Client: What is the starting design, and how does it sit on its target?

The target is cobalamin biosynthesis protein CbiX from Oceanospirillum, possibly a single domain of it: MQQQKKVLVLLAHGSRDPRWQEPFHQLTQQITESQNNPVYLAFMELCSPSLEEVVAQVDSQQYQQLEIIPLFFSAGRHLRHDVPQQIEELARKYPQLSIHLQGPIGLHPKMTQTLTELIQDM

The starting design is a 90-residue minibinder: MSALLNFLQRQLNAAISFPSDYSEEMVDMYDDMIEFLEAFKKRVENDEELAEYIEEKAGKSKEETIKFLENLINKLKSKRDELKEKIKNQ

Predicted starting complex, target first:
Amino acid sequence: MQQQKKVLVLLAHGSRDPRWQEPFHQLTQQITESQNNPVYLAFMELCSPSLEEVVAQVDSQQYQQLEIIPLFFSAGRHLRHDVPQQIEELARKYPQLSIHLQGPIGLHPKMTQTLTELIQDM
Amino acid sequence: MSALLNFLQRQLNAAISFPSDYSEEMVDMYDDMIEFLEAFKKRVENDEELAEYIEEKAGKSKEETIKFLENLINKLKSKRDELKEKIKNQ
Repeated sequence: MQQQKKVLVLLAHGSRDPRWQEPFHQLTQQITESQNNPVYLAFMELCSPSLEEVVAQVDSQQYQQLEIIPLFFSAGRHLRHDVPQQIEELARKYPQLSIHLQGPIGLHPKMTQTLTELIQDM
Repeated sequence: MSALLNFLQRQLNAAISFPSDYSEEMVDMYDDMIEFLEAFKKRVENDEELAEYIEEKAGKSKEETIKFLENLINKLKSKRDELKEKIKNQ
């Protein structure tokens, strides 16, 4: 049913430097504008909000499905260890939420086209 | 320009051009970028269809593509190593 309450959570590396944060905010805005689900941005460390803070907010607004999209270029330590462990803890704390973790955007099938476009522009 | 291309360009430009905060999280991000580009370079080296696709669409030979990727990877490694050294000295 298209009326199920679903939210997208974009998950990013954190930084104290706003110049590193801004591309994540811009991508979040562009995704929000391109579809109808609410979109939140969460950071692993160093700046707010954290994934836990976003999930708490999502739960308080009675959404049923949460899709985590890691804005990482590769899996790395976070996706192999930190994020799966944290998701297990969040699923126990918020049993009404169905939490699904996607692969990192660096491994997305469209990334080959994107890199080819980057190379074209050199 | 697609949202993904703009994001990729901005992240790579920032990584090469701007000083980063001295944090293990930023080192992780550089490691992710390096791994991503090395994997793509390996695909270009070993996948003739991909190399032909890039030449057709981007006008760059396999060798030009590999050289571009190597240069980019080396710049990122230099920045990451500088960052690691500064963290160590704190």

Consultant: All structures and binding outcomes here are computed, with no experiment behind them. The binder's first two helices cover target Trp20, Phe73 and Leu115, and the second also makes polar contacts with target His13, Ser74, Arg77 and His78. The third and fourth helices meet target Ile119.

Client: The first step is Asn6Val/Phe40Leu. Binder Asn6 grazes target Gln26 and Gln30, and Phe40 rests on target Leu115. Does the binder hold on any differently?

Consultant: Yes, it is predicted to lose hold. Val6 finds no steady partner, while Leu40 still meets Leu115. Either change could be responsible, and the starting design remains the parent.

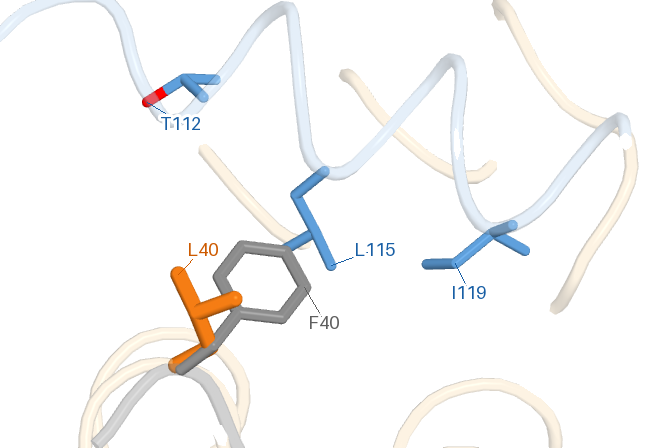
Phe40Leu near target Leu115 and Ile119, with the old side chain gray, the new one orange and target residues blue. The close-ups each come from a single predicted structure, whose polar contacts are dashed; the text follows the consensus of the predictions, so the two can differ.

Client: How would you categorise Asn6Tyr/Ala58Gln? Besides Asn6, it replaces a third-helix alanine lying against target Ile119 and Gln120.

Consultant: Affinity-reducing, by prediction. Tyr6 only brushes target Gln26. Gln58 hydrogen-bonds to the backbone of target Thr116 but leaves Ile119, perhaps a poor trade, though the two changes cannot be separated.

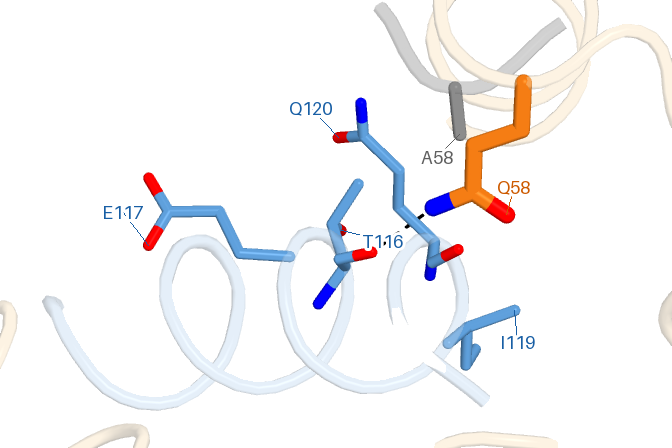
Ala58Gln near target Thr116, Ile119 and Gln120.

Client: Binder Met33, in the second helix, touches target Phe73. Might Met33Leu bind more poorly?

Consultant: No; it is expected to bind better, and becomes the parent. Leu33 keeps that contact, and binder Phe7 now reaches Phe73 too. Leucine is less flexible and favors helices, which may steady this hydrophobic cluster.

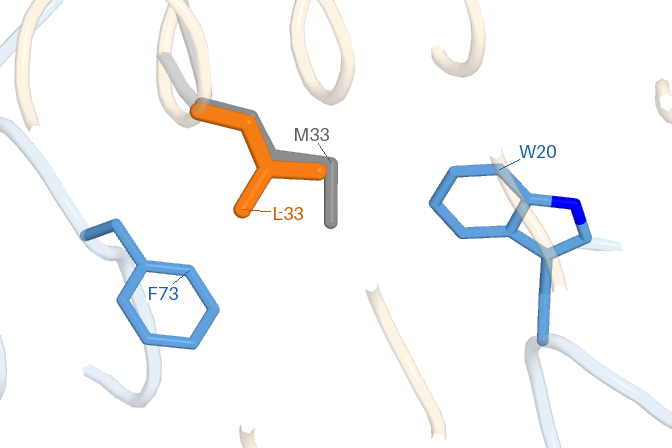
Met33Leu near target Trp20 and Phe73.

Client: Binder Gln11 touches target Phe73 and hydrogen-bonds to the Trp20 backbone, while Asp32 bonds to target His13 and Ser74. Does Gln11Met/Asp32Glu alter the grip?

Consultant: Yes, the modelled grip improves, and both changes join Leu33 in the parent. Met11 nestles among target Trp20, Pro23, Phe24 and Phe73, a plausible home for a nonpolar chain. The longer Glu32 keeps bonds to both partners and adds packing on target His13 and Gly76. Either or both may supply the gain.

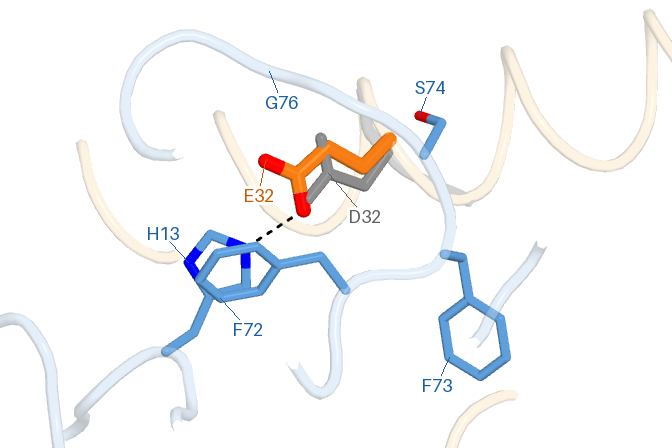
Asp32Glu near target His13, Ser74 and Gly76.

Client: Where does Leu4Met/Phe36Ala fall? Binder Leu4 contacts target Ile105, His108, Met111 and Thr114; Phe36 spans target Phe73, Gly106, Met111 and Leu115.

Consultant: Strongly affinity-reducing in the prediction. Met4 retains only Met111 and Thr114, and Ala36 only Phe73. Thinning the packing from two sides of one patch probably explains it.

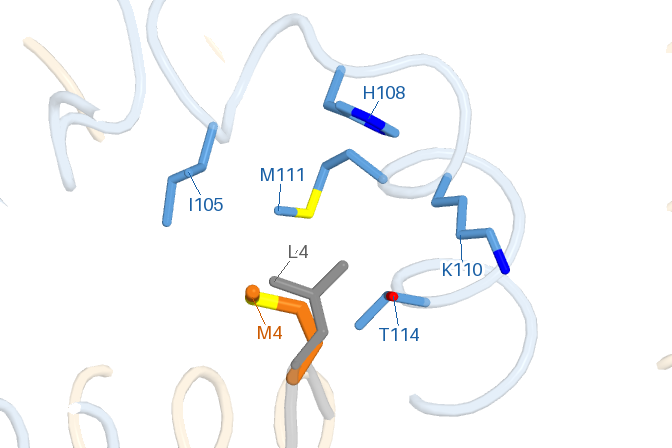
Leu4Met near target Ile105, His108 and Met111.

Client: Binder Met29 lies against target His13 and Trp20, and Leu37 just reaches target Leu115. Might Met29Ser/Leu37Pro weaken binding?

Consultant: Yes, much poorer binding is expected. Ser29 scarcely reaches Trp20, and Pro37 has no stable contact. Serine leaves the rings less covered and proline may distort the second helix; either could hurt.

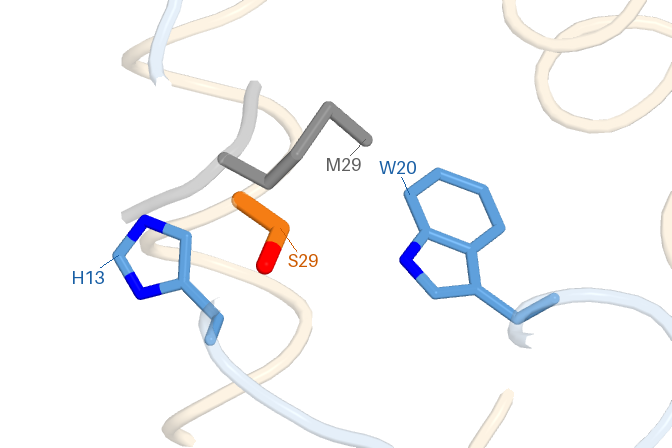
Met29Ser near target His13 and Trp20.

Client: Binder Glu25 hydrogen-bonds to target His13, His78 and the Gly14 backbone, but sits near the like-charged Glu45. Does Glu25Met/Phe36Ala, which also replaces the ring on target Phe73 and Met111, make a difference?

Consultant: Yes, the predicted hold is far weaker. Met25 touches both histidines without hydrogen-bonding, and Ala36 again keeps only Phe73. Any relief of charge repulsion seems outweighed by these combined losses.

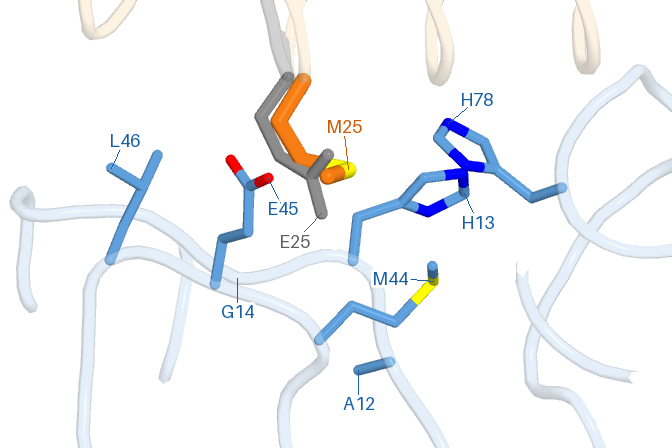
Glu25Met near target His13, Glu45 and His78.

Client: How does Glu32Leu rate? Binder Glu32 bonds to target His13 and Ser74 and lies against Gly76.

Consultant: Predicted to be strongly affinity-reducing. Leu32 keeps a backbone hydrogen bond with Ser74 but loses His13 and Gly76, and binder Glu25 loses its bonds to target Gly14 and His78. The carboxylate appears to support a wider polar network.

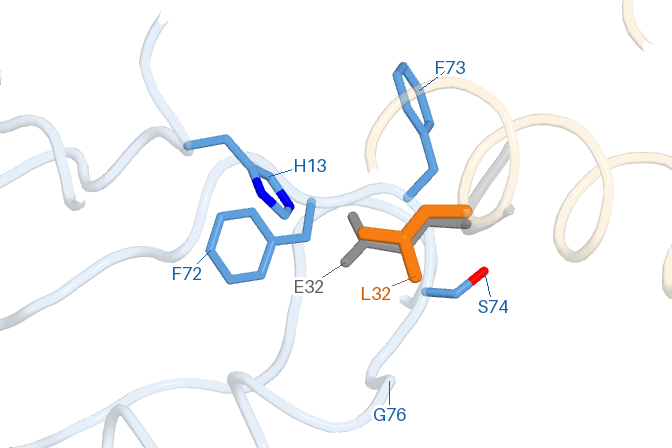
Glu32Leu near target His13, Ser74 and Gly76.

Client: Might Glu25Ala/Asp28Phe bind less well? It replaces the glutamate bridging the target histidines and an aspartate salt-bridged to target Arg77.

Consultant: Yes, far less well, by prediction. Ala25 touches only target Trp20, while Phe28 leans on His13 and His78. That packing apparently cannot replace the hydrogen bonds and salt bridge lost together.

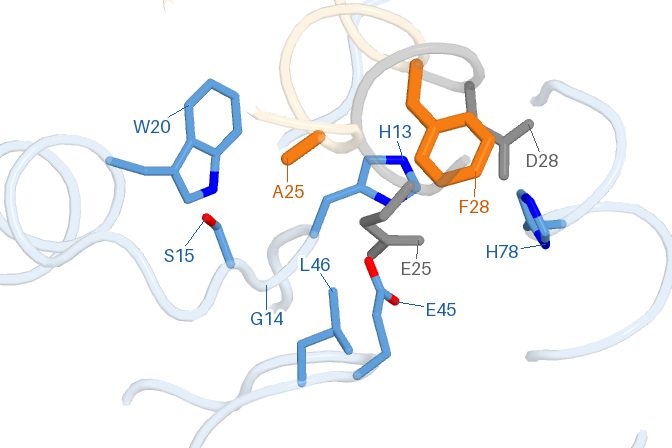
Glu25Ala/Asp28Phe near target His13, Trp20 and His78.

Client: Binder Leu4, early in the first helix, meets target Ile105, His108, Met111 and Thr114. Does Leu4Phe shift the hold?

Consultant: Yes, the computed hold weakens. Phe4 misses Ile105 and His108, as methionine does, and binder Leu8 loses target Leu115. Leucine's branched shape seems to matter beyond its hydrophobicity.

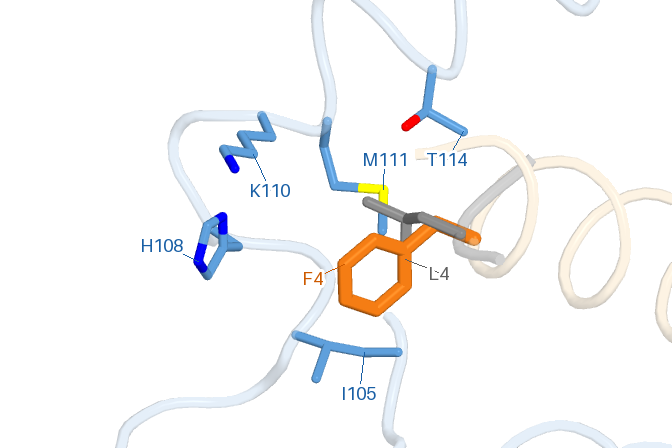
Leu4Phe near target Ile105, His108 and Met111.

Client: Which category fits Leu4Gln/Arg43Tyr? It changes that same leucine and binder Arg43, which hydrogen-bonds to target Thr112.

Consultant: Strongly affinity-reducing, as modelled. Gln4 keeps only target Thr114, and Tyr43 makes no lasting contact. A polar amide probably suits this largely nonpolar patch badly, but the lost hydrogen bond may contribute.

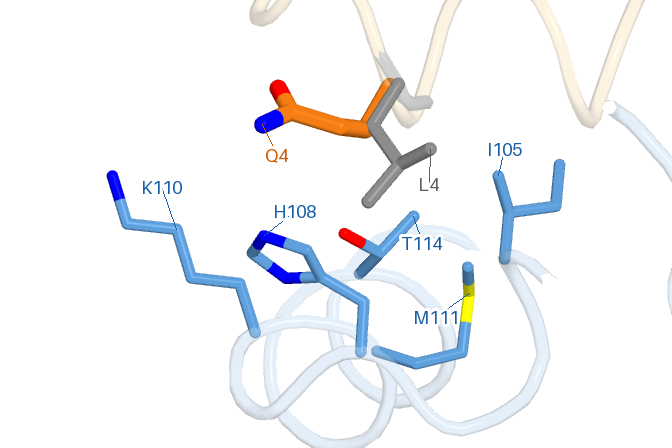
Leu4Gln near target Ile105, Met111 and Thr114.

Client: Binder Ala14, in the first helix, sits against target Trp20. Might Ala14Phe bind more poorly?

Consultant: Yes, poorer binding is expected. Phe14 keeps Trp20 and adds target Arg19, but binder Phe7 loses target Ile105 and Arg10 packs less on target Gln26. The bulky ring may nudge the helix aside.

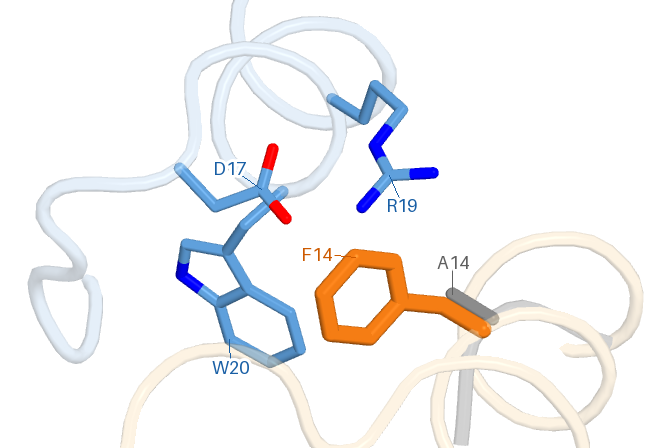
Ala14Phe near target Arg19 and Trp20.

Client: Binder Ala3 touches target Gln30, and Glu25 bonds to the target histidines. Does Ala3Leu/Glu25Met hold on differently?

Consultant: Yes, it is predicted to hold less well. Leu3 gains no new partner, and Met25 packs without the glutamate's hydrogen bonds. Every variant replacing Glu25 fares worse, suggesting those bonds matter, though each carries a second change.

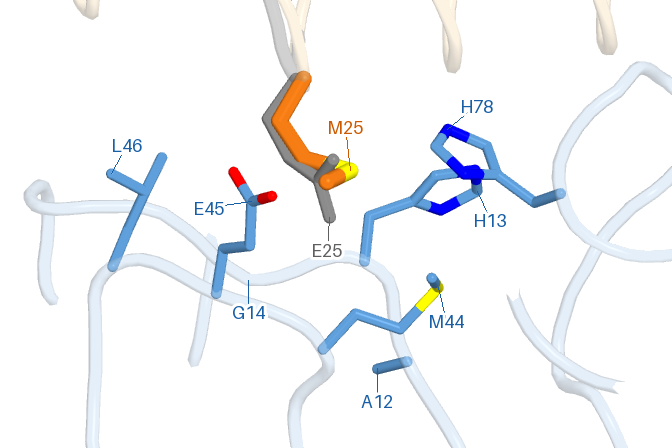
Glu25Met near target His13, Gly14 and His78.

Client: How would you class Phe40Leu alone? In this parent, binder Phe40 covers target Leu115 and Ile119.

Consultant: Strongly affinity-reducing, according to the prediction. Leu40 reaches only Leu115, and binder residues 4, 7 and 8 each lose a contact. The larger ring probably fills space that keeps both helices seated.

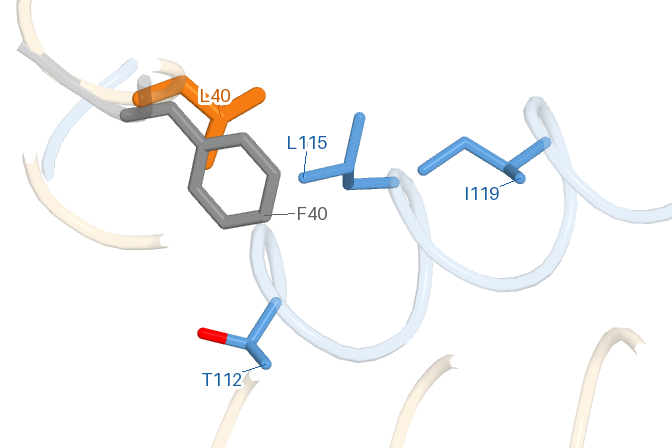
Phe40Leu near target Leu115 and Ile119.

Client: Binder Thr65, in the fourth helix, skims target Ile119. Might Thr65Met lower affinity?

Consultant: Yes, lower affinity is expected. Met65 does pack against Ile119, but binder Leu4, Leu8 and Tyr53 lose target His108, Leu115 and Thr116 respectively. The local contact alone does not explain the result.

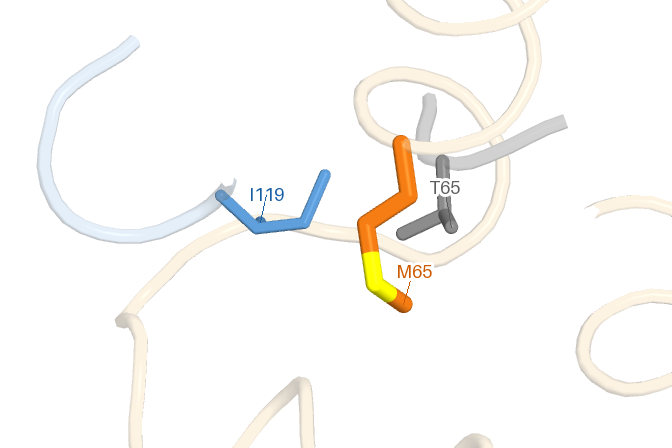
Thr65Met near target Ile119.

Client: Binder Phe36 lies across target Phe73, Gly106, Met111 and Leu115. Does Phe36Gly affect the grip?

Consultant: Yes, the modelled grip is far weaker. Gly36 only grazes target Phe73 and Ser74, and binder Phe7 loses target Phe73 and Ile105. Glycine can loosen a helix, but both alanine-containing variants also fall sharply, pointing to the missing ring.

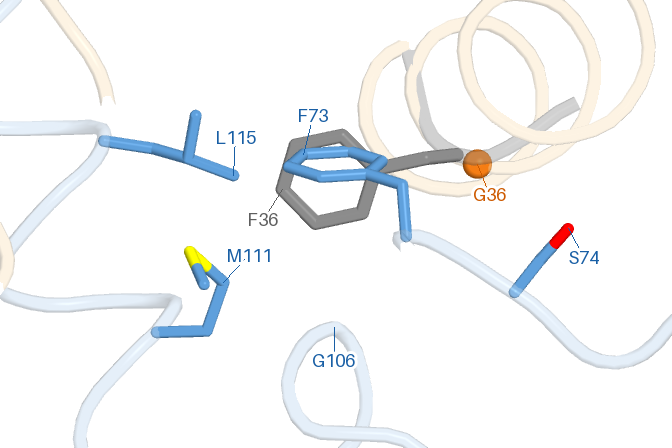
Phe36Gly near target Phe73, Met111 and Leu115.

Client: Which design comes out best overall?

Consultant: The one carrying Gln11Met/Asp32Glu/Met33Leu, which has a confidently modelled interface and is predicted to bind far better than the start.

Its sequence is: MSALLNFLQRMLNAAISFPSDYSEEMVDMYDELIEFLEAFKKRVENDEELAEYIEEKAGKSKEETIKFLENLINKLKSKRDELKEKIKNQ

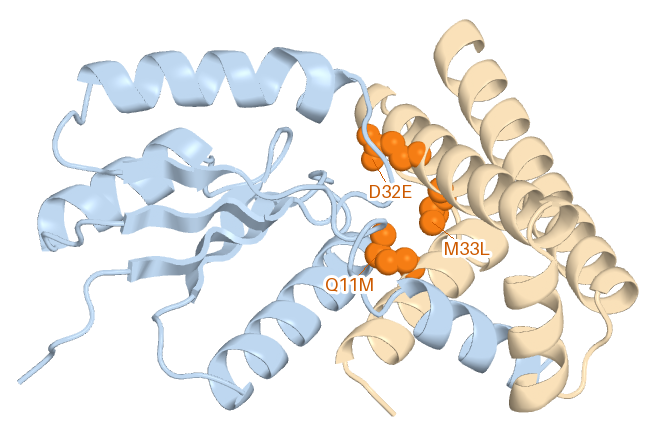
The whole final complex, with the target pale blue, the binder pale orange and side chains differing from the start as orange spheres.

Client: What does this target want from a binder?

Consultant: The predictions favor closely fitted hydrophobic side chains from target Phe73 across to Met111, Leu115 and Ile119: leucine at binder positions 4 and 33, and phenylalanine at 36 and 40. Methionines at 11 and 29 appear to suit target Trp20, although neither is changed alone.

The polar site around target His13, His78 and Arg77 favors acidic residues, most clearly Glu32, with Glu25 and Asp28 supported only by paired changes.

The predictions argue against making that acidic cluster nonpolar, shrinking either phenylalanine, or adding bulk at 4, 14 or 65, and proline within the second helix is suspect. A new contact at one position can come with losses elsewhere.